# Designing a minibinder against an mRNA-degrading endonuclease

The target, an mRNA-degrading endonuclease from Chloroflexota, or possibly one domain of it: MTECPDRGDLITCYFGDTSGHEQSGYRRALVLSPIVINYPSHLAIVCPTTNQKRGYPFEVDIPEGLKVTGVILVNQLRTVDWSSRNVEIIDHLPKYELSKVQSLIAKLIF

The starting binder, 75 residues long: MSREEIVKVVDRYAKMVEEKGFSEELKEELKKKGIRVLKIDKNFTIYGVKLGDYVIVFIVSKDDNVVLLFAEELN

Modelled complex:
Amino acid sequence: MTECPDRGDLITCYFGDTSGHEQSGYRRALVLSPIVINYPSHLAIVCPTTNQKRGYPFEVDIPEGLKVTGVILVNQLRTVDWSSRNVEIIDHLPKYELSKVQSLIAKLIF
Amino acid sequence: MSREEIVKVVDRYAKMVEEKGFSEELKEELKKKGIRVLKIDKNFTIYGVKLGDYVIVFIVSKDDNVVLLFAEELN
């Protein structure tokens, strides 16, 4: 049974194109939504990560020493069905970086 | 607005959300304050309201469940 992710978790998650002709793949992501929402809904809001840093203002650096490296892409937040996409929790983002992600979310709308 | 004041406002909204979700009453109040809306996808929408130097953010599911509620200082 897939473990339900919680806010701050760093996960691997299956990201596929539902159009049916592109290769799908597992990506790493930061979970934003809390477990009290994720568990009953079977959904989680996540920000994907990438090792290809571009220097964009919506990138948040992932600190050294975690099992996930690179940057969090705050402007690419999306939903995933964590129960059907082989989610694995592999680390947890420190509170400082999580607060930076939260601040950038506020700036997406203002 | 002070930090203490924004915390009280967020707490009031959190209690409204806990009691009734993202209700029509709450939506009407936020519209009066000048709400901005940004759709994430078909499942979730971000709502924002600016109060002084702060933004109060609601991330809301299509079923009117509030996923996240927080305030952030604009700088």

The binder lays four strands across a largely hydrophobic site. On the target, this includes the stretch from L32 to I37, strand residues L43, I45 and T79, and the C-terminal helix, which runs through Q102, I105 and I109 toward F110. Every structure and binding verdict here comes from computation, not experiment.

## The binder's tail and hydrophobic face

Problem: Is N to E at position 75 likely to harm binding?

Solution: No, it is likely neutral. The binder's terminal asparagine has no steady partner, and glutamate only grazes target K107. Opposite charges attract, but probably add little at an exposed chain end. We keep the starting design.

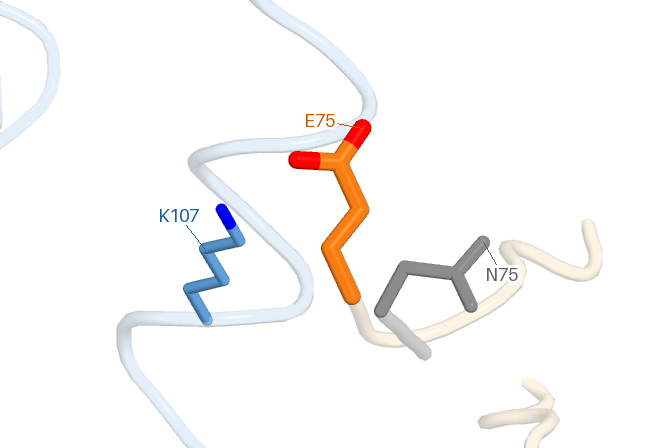
N to E at position 75 near target K107, with the old side chain gray, the new one orange and target residues blue. Here and below, any dashes link polar atoms that lie close in one sampled model; the text goes by what most predictions agree on, which may be fewer bonds.

Problem: Do I to E at position 46, V to Y at 67 and L to Y at 68 make the predicted hold firmer?

Solution: No, far less firm, and no reliable complex emerges. Binder I46 rests on target I109, V67 on target S33, I37 and I45, and L68 on target R7, L32 and P34. A buried charge or crowding by the rings could be responsible.

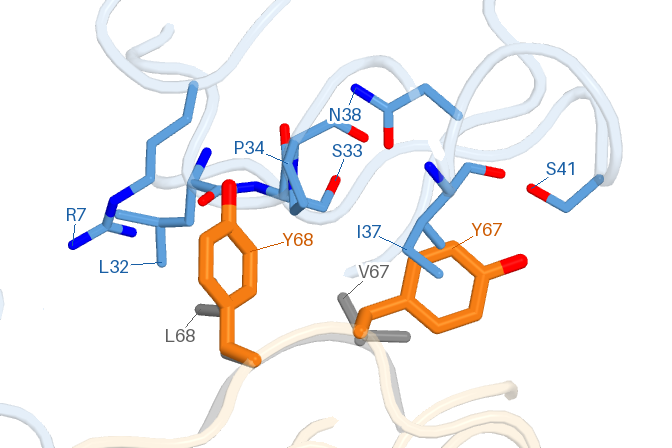
Tyrosines at 67 and 68, overlaid on the earlier pose near target R7, L32, P34 and I37.

Problem: Should we expect V to S at position 57 and E to Y at 72 to boost binding?

Solution: No, expect a steep decline, with the binder's placement uncertain. Binder V57 touches target A106, while E72 hydrogen-bonds to target Q102 and S103. Both contacts with the helix are disturbed at once, so we cannot divide the blame.

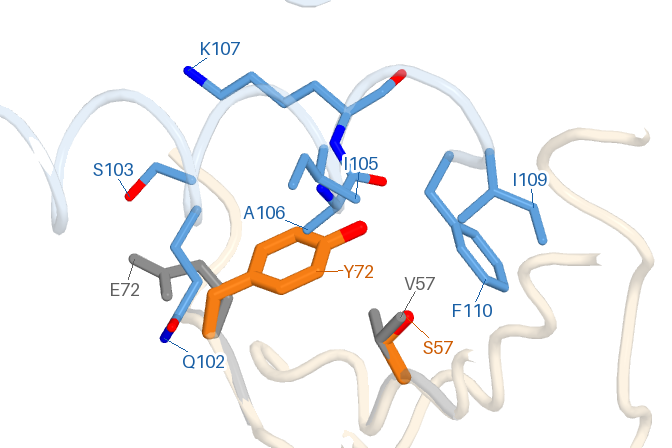
Serine at 57 and tyrosine at 72, overlaid on the earlier pose near target Q102, S103 and A106.

## The fourth strand and its loop

Problem: With L to W at position 69, is the target predicted to be bound less or more avidly?

Solution: More avidly, and this becomes the best design so far. Neither side chain touches the target steadily at this step, so the contacts do not explain the gain.

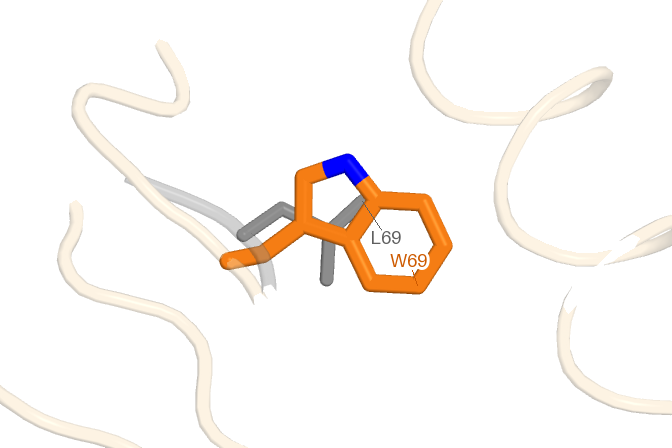
L to W at position 69, with no target residue close enough to draw.

Problem: True or false: N to L at position 65, V to S at 67 and E to D at 72 weaken predicted binding.

Solution: False, it strengthens, and all three carry forward. Leucine reaches target I37 and P40, a nonpolar patch that asparagine leaves unused. Serine trades valine's contacts with target S33 and I37 for a hydrogen bond to target R7 and contact with P34. The shorter aspartate gives up the bonds to target Q102 and S103.

The pose also shifts. Binder F44, V55 and V57 gain target I37, A106 and I109 respectively, while binder F70 leaves target Q102 and I105. Better hydrophobic seating may explain the gain, but no single mutation can claim it.

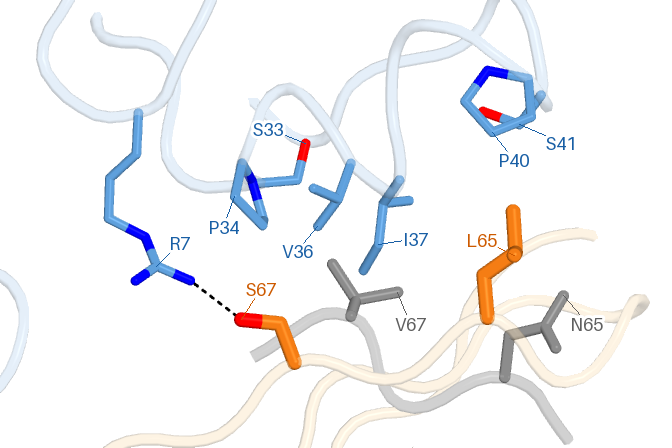
Leucine at 65 and serine at 67 near target R7, P34, I37 and P40.

Problem: True or false: compared with the best design so far, A to P at position 71 changes predicted binding very little.

Solution: False; it deteriorates sharply, and the docking becomes unreliable. The binder's loop alanine sits against target S103. Proline restricts the backbone and removes its amide hydrogen, which the loop may not accommodate in this setting.

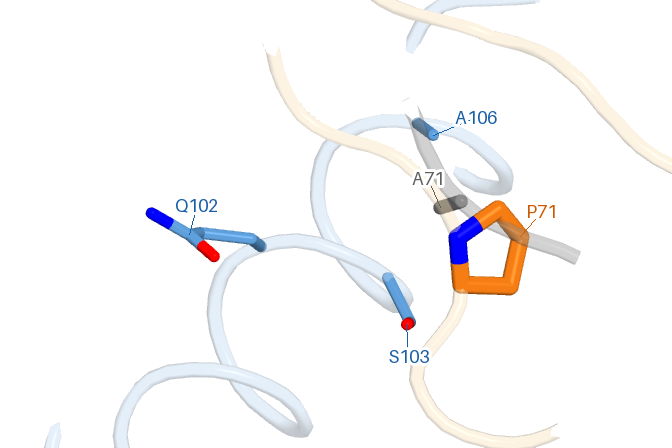
A to P at position 71 near target Q102, S103 and A106.

Problem: Are N to Q at position 43, S to Q at 67 and A to M at 71 likely to be harmful?

Solution: Yes, likely very harmful, with no dependable binding mode. Binder N43 touches target L43, S67 bonds to target R7, and A71 meets target S103. Every replacement is longer, so crowding is a plausible cause.

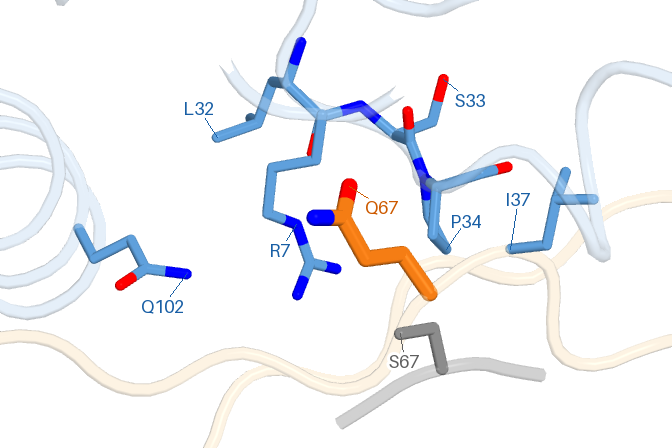
S to Q at position 67, overlaid on the earlier pose near target R7, P34 and I37.

## The central strands and their neighbors

Problem: Do I to V at position 46, L to Q at 65 and N to Q at 75 give a firmer modelled grip?

Solution: No, a much looser one, of uncertain geometry. Binder I46 covers target I109, L65 covers target I37 and P40, and the backbone of N75 bonds to target K107. Shortening one hydrophobic side chain and making another polar may leave those patches poorly covered.

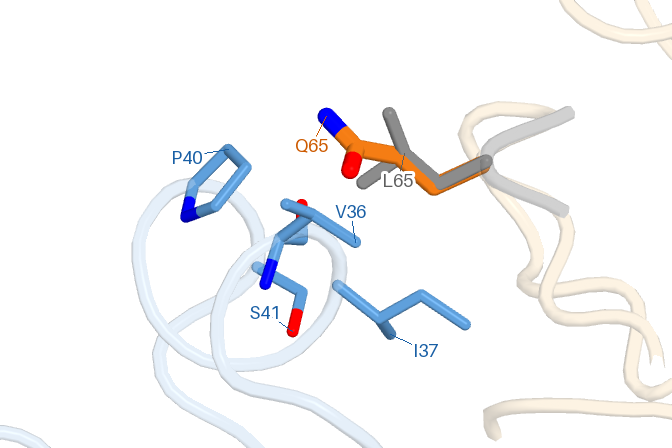
L to Q at position 65, overlaid on the earlier pose near target I37 and P40.

Problem: Should we expect a boost from F to V at position 44, V to I at 57 and S to G at 67?

Solution: No, expect a large decline and no trustworthy pose. Binder F44 spans target I37, L43, I45 and T79, more than valine could plausibly cover. However, isoleucine also adds bulk near target A106 and I109, and glycine removes the hydroxyl near target R7.

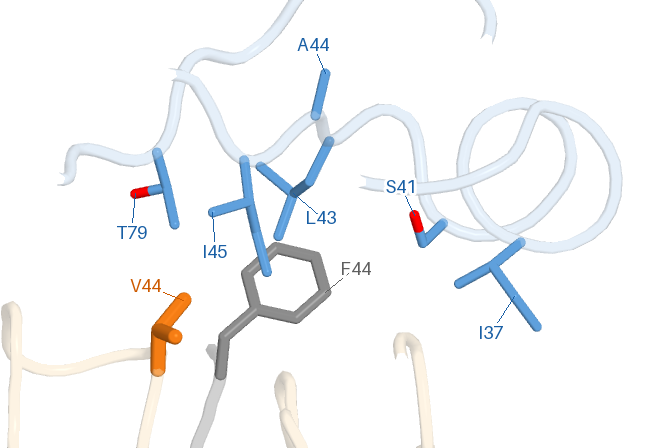
F to V at position 44 near target I37, L43, I45 and T79.

Problem: Do V to L at position 57 and A to P at 71 make predicted binding less or more avid?

Solution: More avid, and both join the best design so far. Binder position 57 moves from target A106 and I109 to Q102 and I105, while position 71 moves from target S103 to Q102. The backbone of binder V55 now bonds to target Q102, binder W69 reaches target L98, and binder N43 meets target T79. In exchange, binder S67 loses its bond to target R7, W69 its bond to the target Q102 backbone, and I59 its contact with target L32.

Recall that this proline alone fares badly. Leucine is the only difference here, and perhaps reseats the helix in a way that suits the rigid loop.

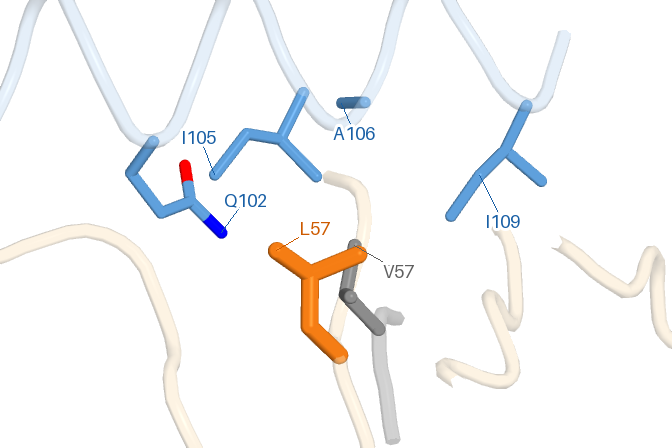
V to L at position 57 near target Q102, I105, A106 and I109.

Problem: True or false: V to L at position 49, L to M at 57 and P to Y at 71 make a weaker predicted binder.

Solution: True, it becomes weaker. Binder position 49 only brushes target F110 either way. Methionine leaves target Q102 and I105 for I109, and tyrosine finds no steady partner. Binder V55 loses target Q102 and A106, and binder L38 loses target L108. New hydrogen bonds from binder D41 and N43 to target T79 apparently cannot offset the looser hold on the helix.

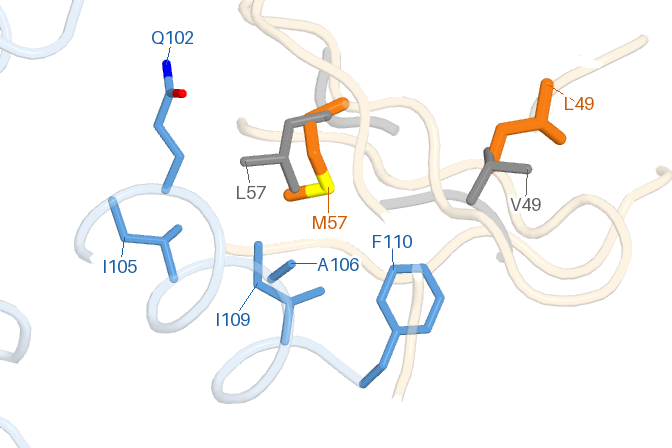
Leucine at 49 and methionine at 57 near target Q102, I105, I109 and F110.

Problem: True or false: L to Y at position 57 and P to L at 71 barely change predicted binding.

Solution: False; it deteriorates greatly, and no convincing complex forms. Both original side chains lean on target Q102, with binder L57 also against target I105. The larger replacements may not fit there.

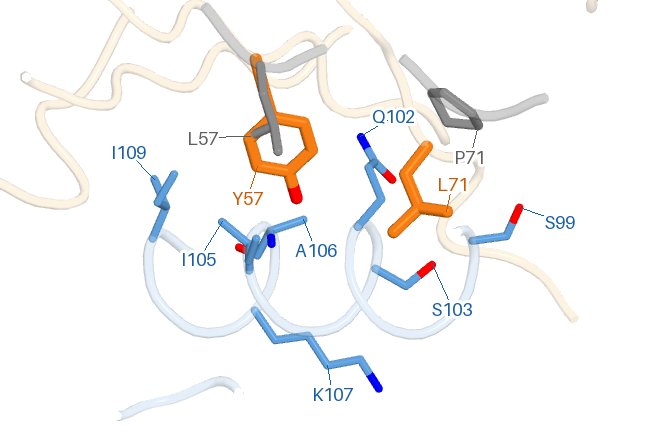
Tyrosine at 57 and leucine at 71, overlaid on the earlier pose near target Q102 and I105.

## The first strand and the periphery

Problem: Are I to Q at position 40 and D to E at 72 likely to hurt binding?

Solution: Yes, likely severely, leaving the pose in doubt. Binder I40 nestles against target I45, L77 and R78, a mostly nonpolar spot that should suit an amide poorly. Binder D72 now hydrogen-bonds to target S99, and extra length could upset that geometry.

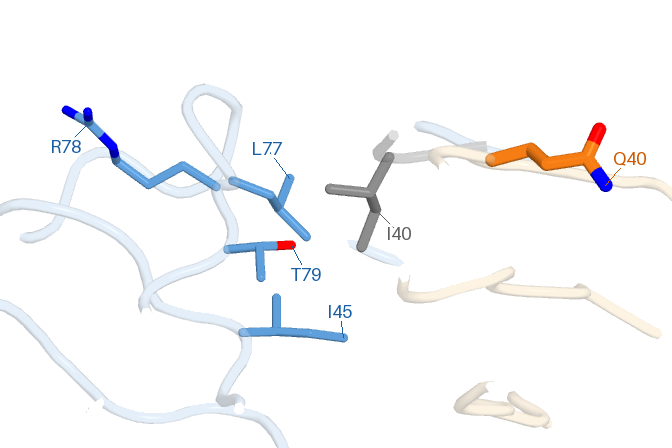
I to Q at position 40, overlaid on the earlier pose near target I45, L77 and R78.

Problem: Do T to S at position 45, I to V at 56 and D to G at 64 firm up the predicted complex?

Solution: No, it is far less firm and cannot be placed reliably. None of these binder residues touches the target steadily, so contacts offer no explanation. The mutations might unsettle the binder's own sheet.

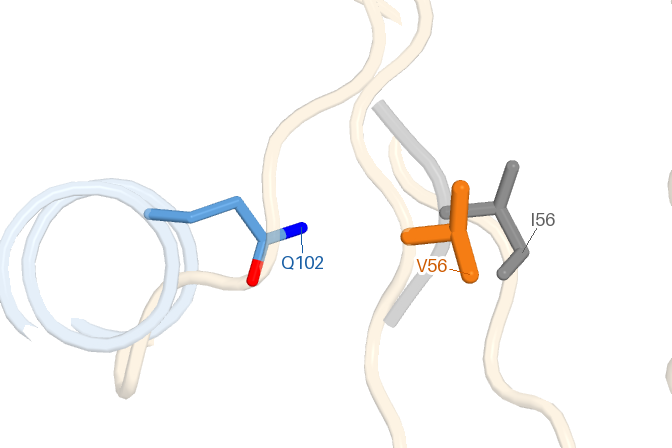
I to V at position 56, overlaid on the earlier pose near target Q102.

Problem: Should we expect R to K at position 3 to boost binding?

Solution: No, expect essentially no change. This position in the binder's first helix keeps its positive charge and has no steady target contact either way. Arginine stays.

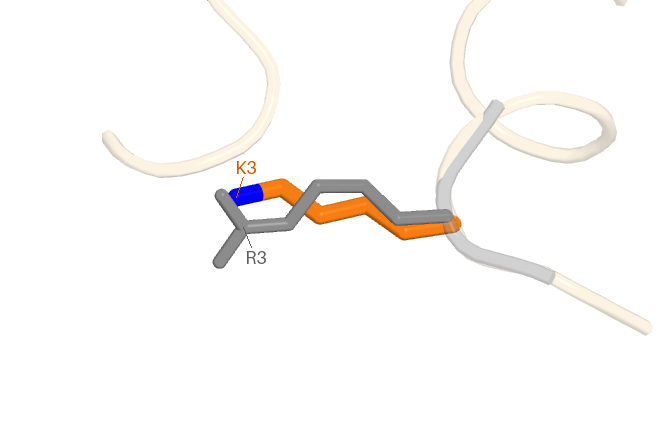
R to K at position 3, with no target residue near enough to draw.

Problem: With R to G at position 36, V to K at 49 and L to I at 65, is modelled binding less or more avid?

Solution: Far less avid, with no credible docking. Binder R36 lies along target I109 and F110, probably using the hydrocarbon stem that glycine lacks. Lysine also brings charge near target F110, and isoleucine changes the shape facing target P40. Any of these could matter.

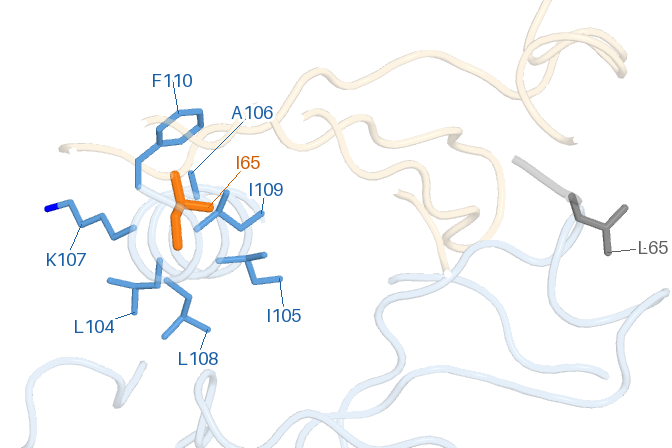
L to I at position 65, overlaid on the earlier pose, with target L104 through F110 drawn.

## The hydrophobic patches around I37 and I109

Problem: True or false: L to Y at position 65 weakens predicted binding.

Solution: True, it becomes much weaker. Tyrosine still touches target P40, yet distant contacts disappear: binder R36 with target I109, binder I40 with target I45, and the binder V55 backbone with target Q102. The larger ring may lever the sheet out of position.

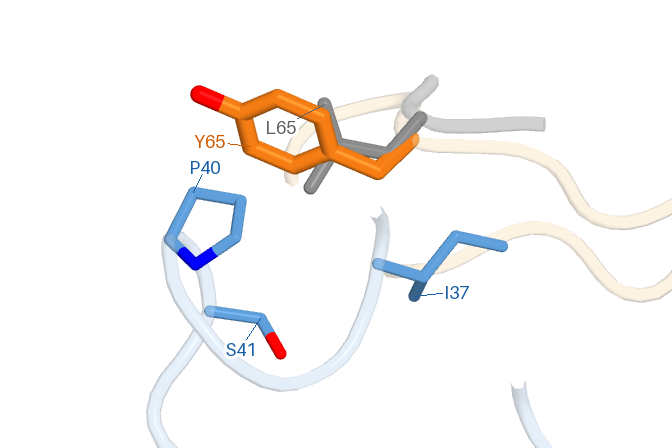
L to Y at position 65 near target I37, P40 and S41.

Problem: True or false: I to E at position 59 and L to K at 68 leave predicted binding almost unchanged.

Solution: False; it falls steeply, and the arrangement becomes uncertain. Binder I59 rests on target I37, where a carboxylate would probably be costly to bury. Binder L68 only skims target R7, which lysine could repel.

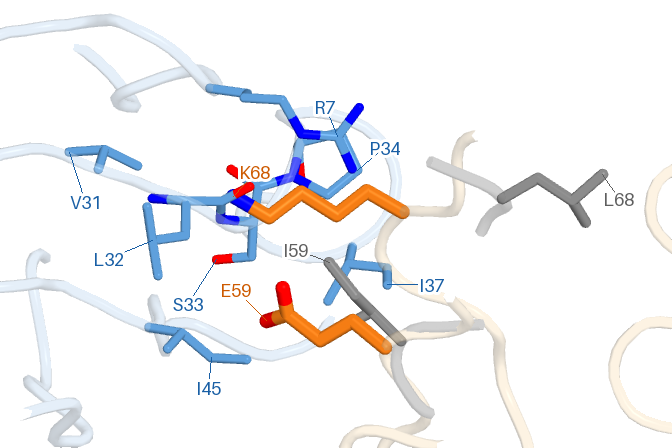
Glutamate at 59 and lysine at 68, overlaid on the earlier pose near target R7 and I37.

Problem: Are I to D at position 46 and V to T at 66 likely to be harmful?

Solution: Yes, likely very harmful, with no settled binding mode. Binder V66 has only slight contact with target I37, so suspicion falls on the charge replacing binder I46 against target I109. Every replacement at 46 fares badly, though none is tried alone.

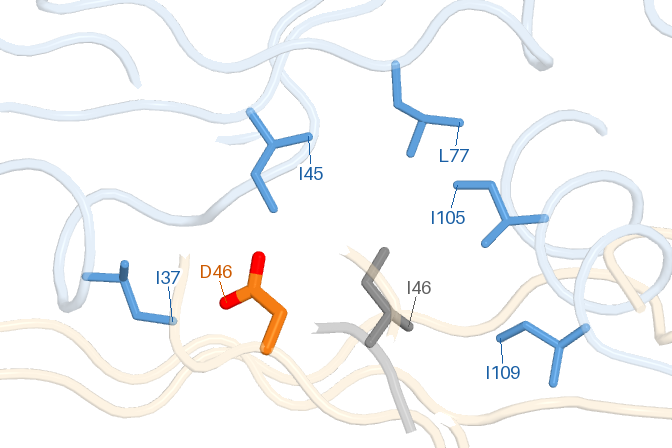
I to D at position 46, overlaid on the earlier pose near target I45, I105 and I109.

## The whole interface

The best design overall comes from the step pairing leucine at 57 with proline at 71: MSREEIVKVVDRYAKMVEEKGFSEELKEELKKKGIRVLKIDKNFTIYGVKLGDYVILFIVSKDDLVSLWFPDELN

It also carries L65, S67, W69 and D72. Its modelled interface is confident, and its predicted binding is far better than the starting design's.

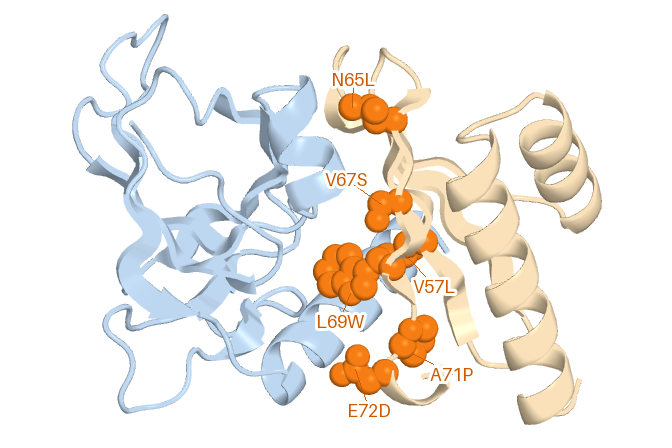
The final complex, with the target pale blue, the binder pale orange and side chains that differ from the start as orange spheres.

What does this target want? The predictions favor a continuous nonpolar face on the binder's sheet. Binder I40 and aromatic F44 cover the region around target I45, while I59, L65 and small S67 line target P34, I37 and P40. Binder L38, I46, V55 and the long side chains of R36 and K50 surround the helix end at target L108 to F110.

Along that helix, the models favor binder L57 paired with P71, and a broad W69 that ultimately bridges target R7 and L32 to L98, Q102 and I105. Hydrogen bonds complete the fit, from binder D41 to target T79, D72 to target S99, and the backbones of V55 and W69 to target Q102.

The predictions disfavor tyrosine at 65, and proline at 71 alongside valine at 57. Less certainly, because the mutations come in groups, they argue against charged or polar residues at 40, 46 and 59, a smaller side chain at 44, and bulky ones at 67 and 71.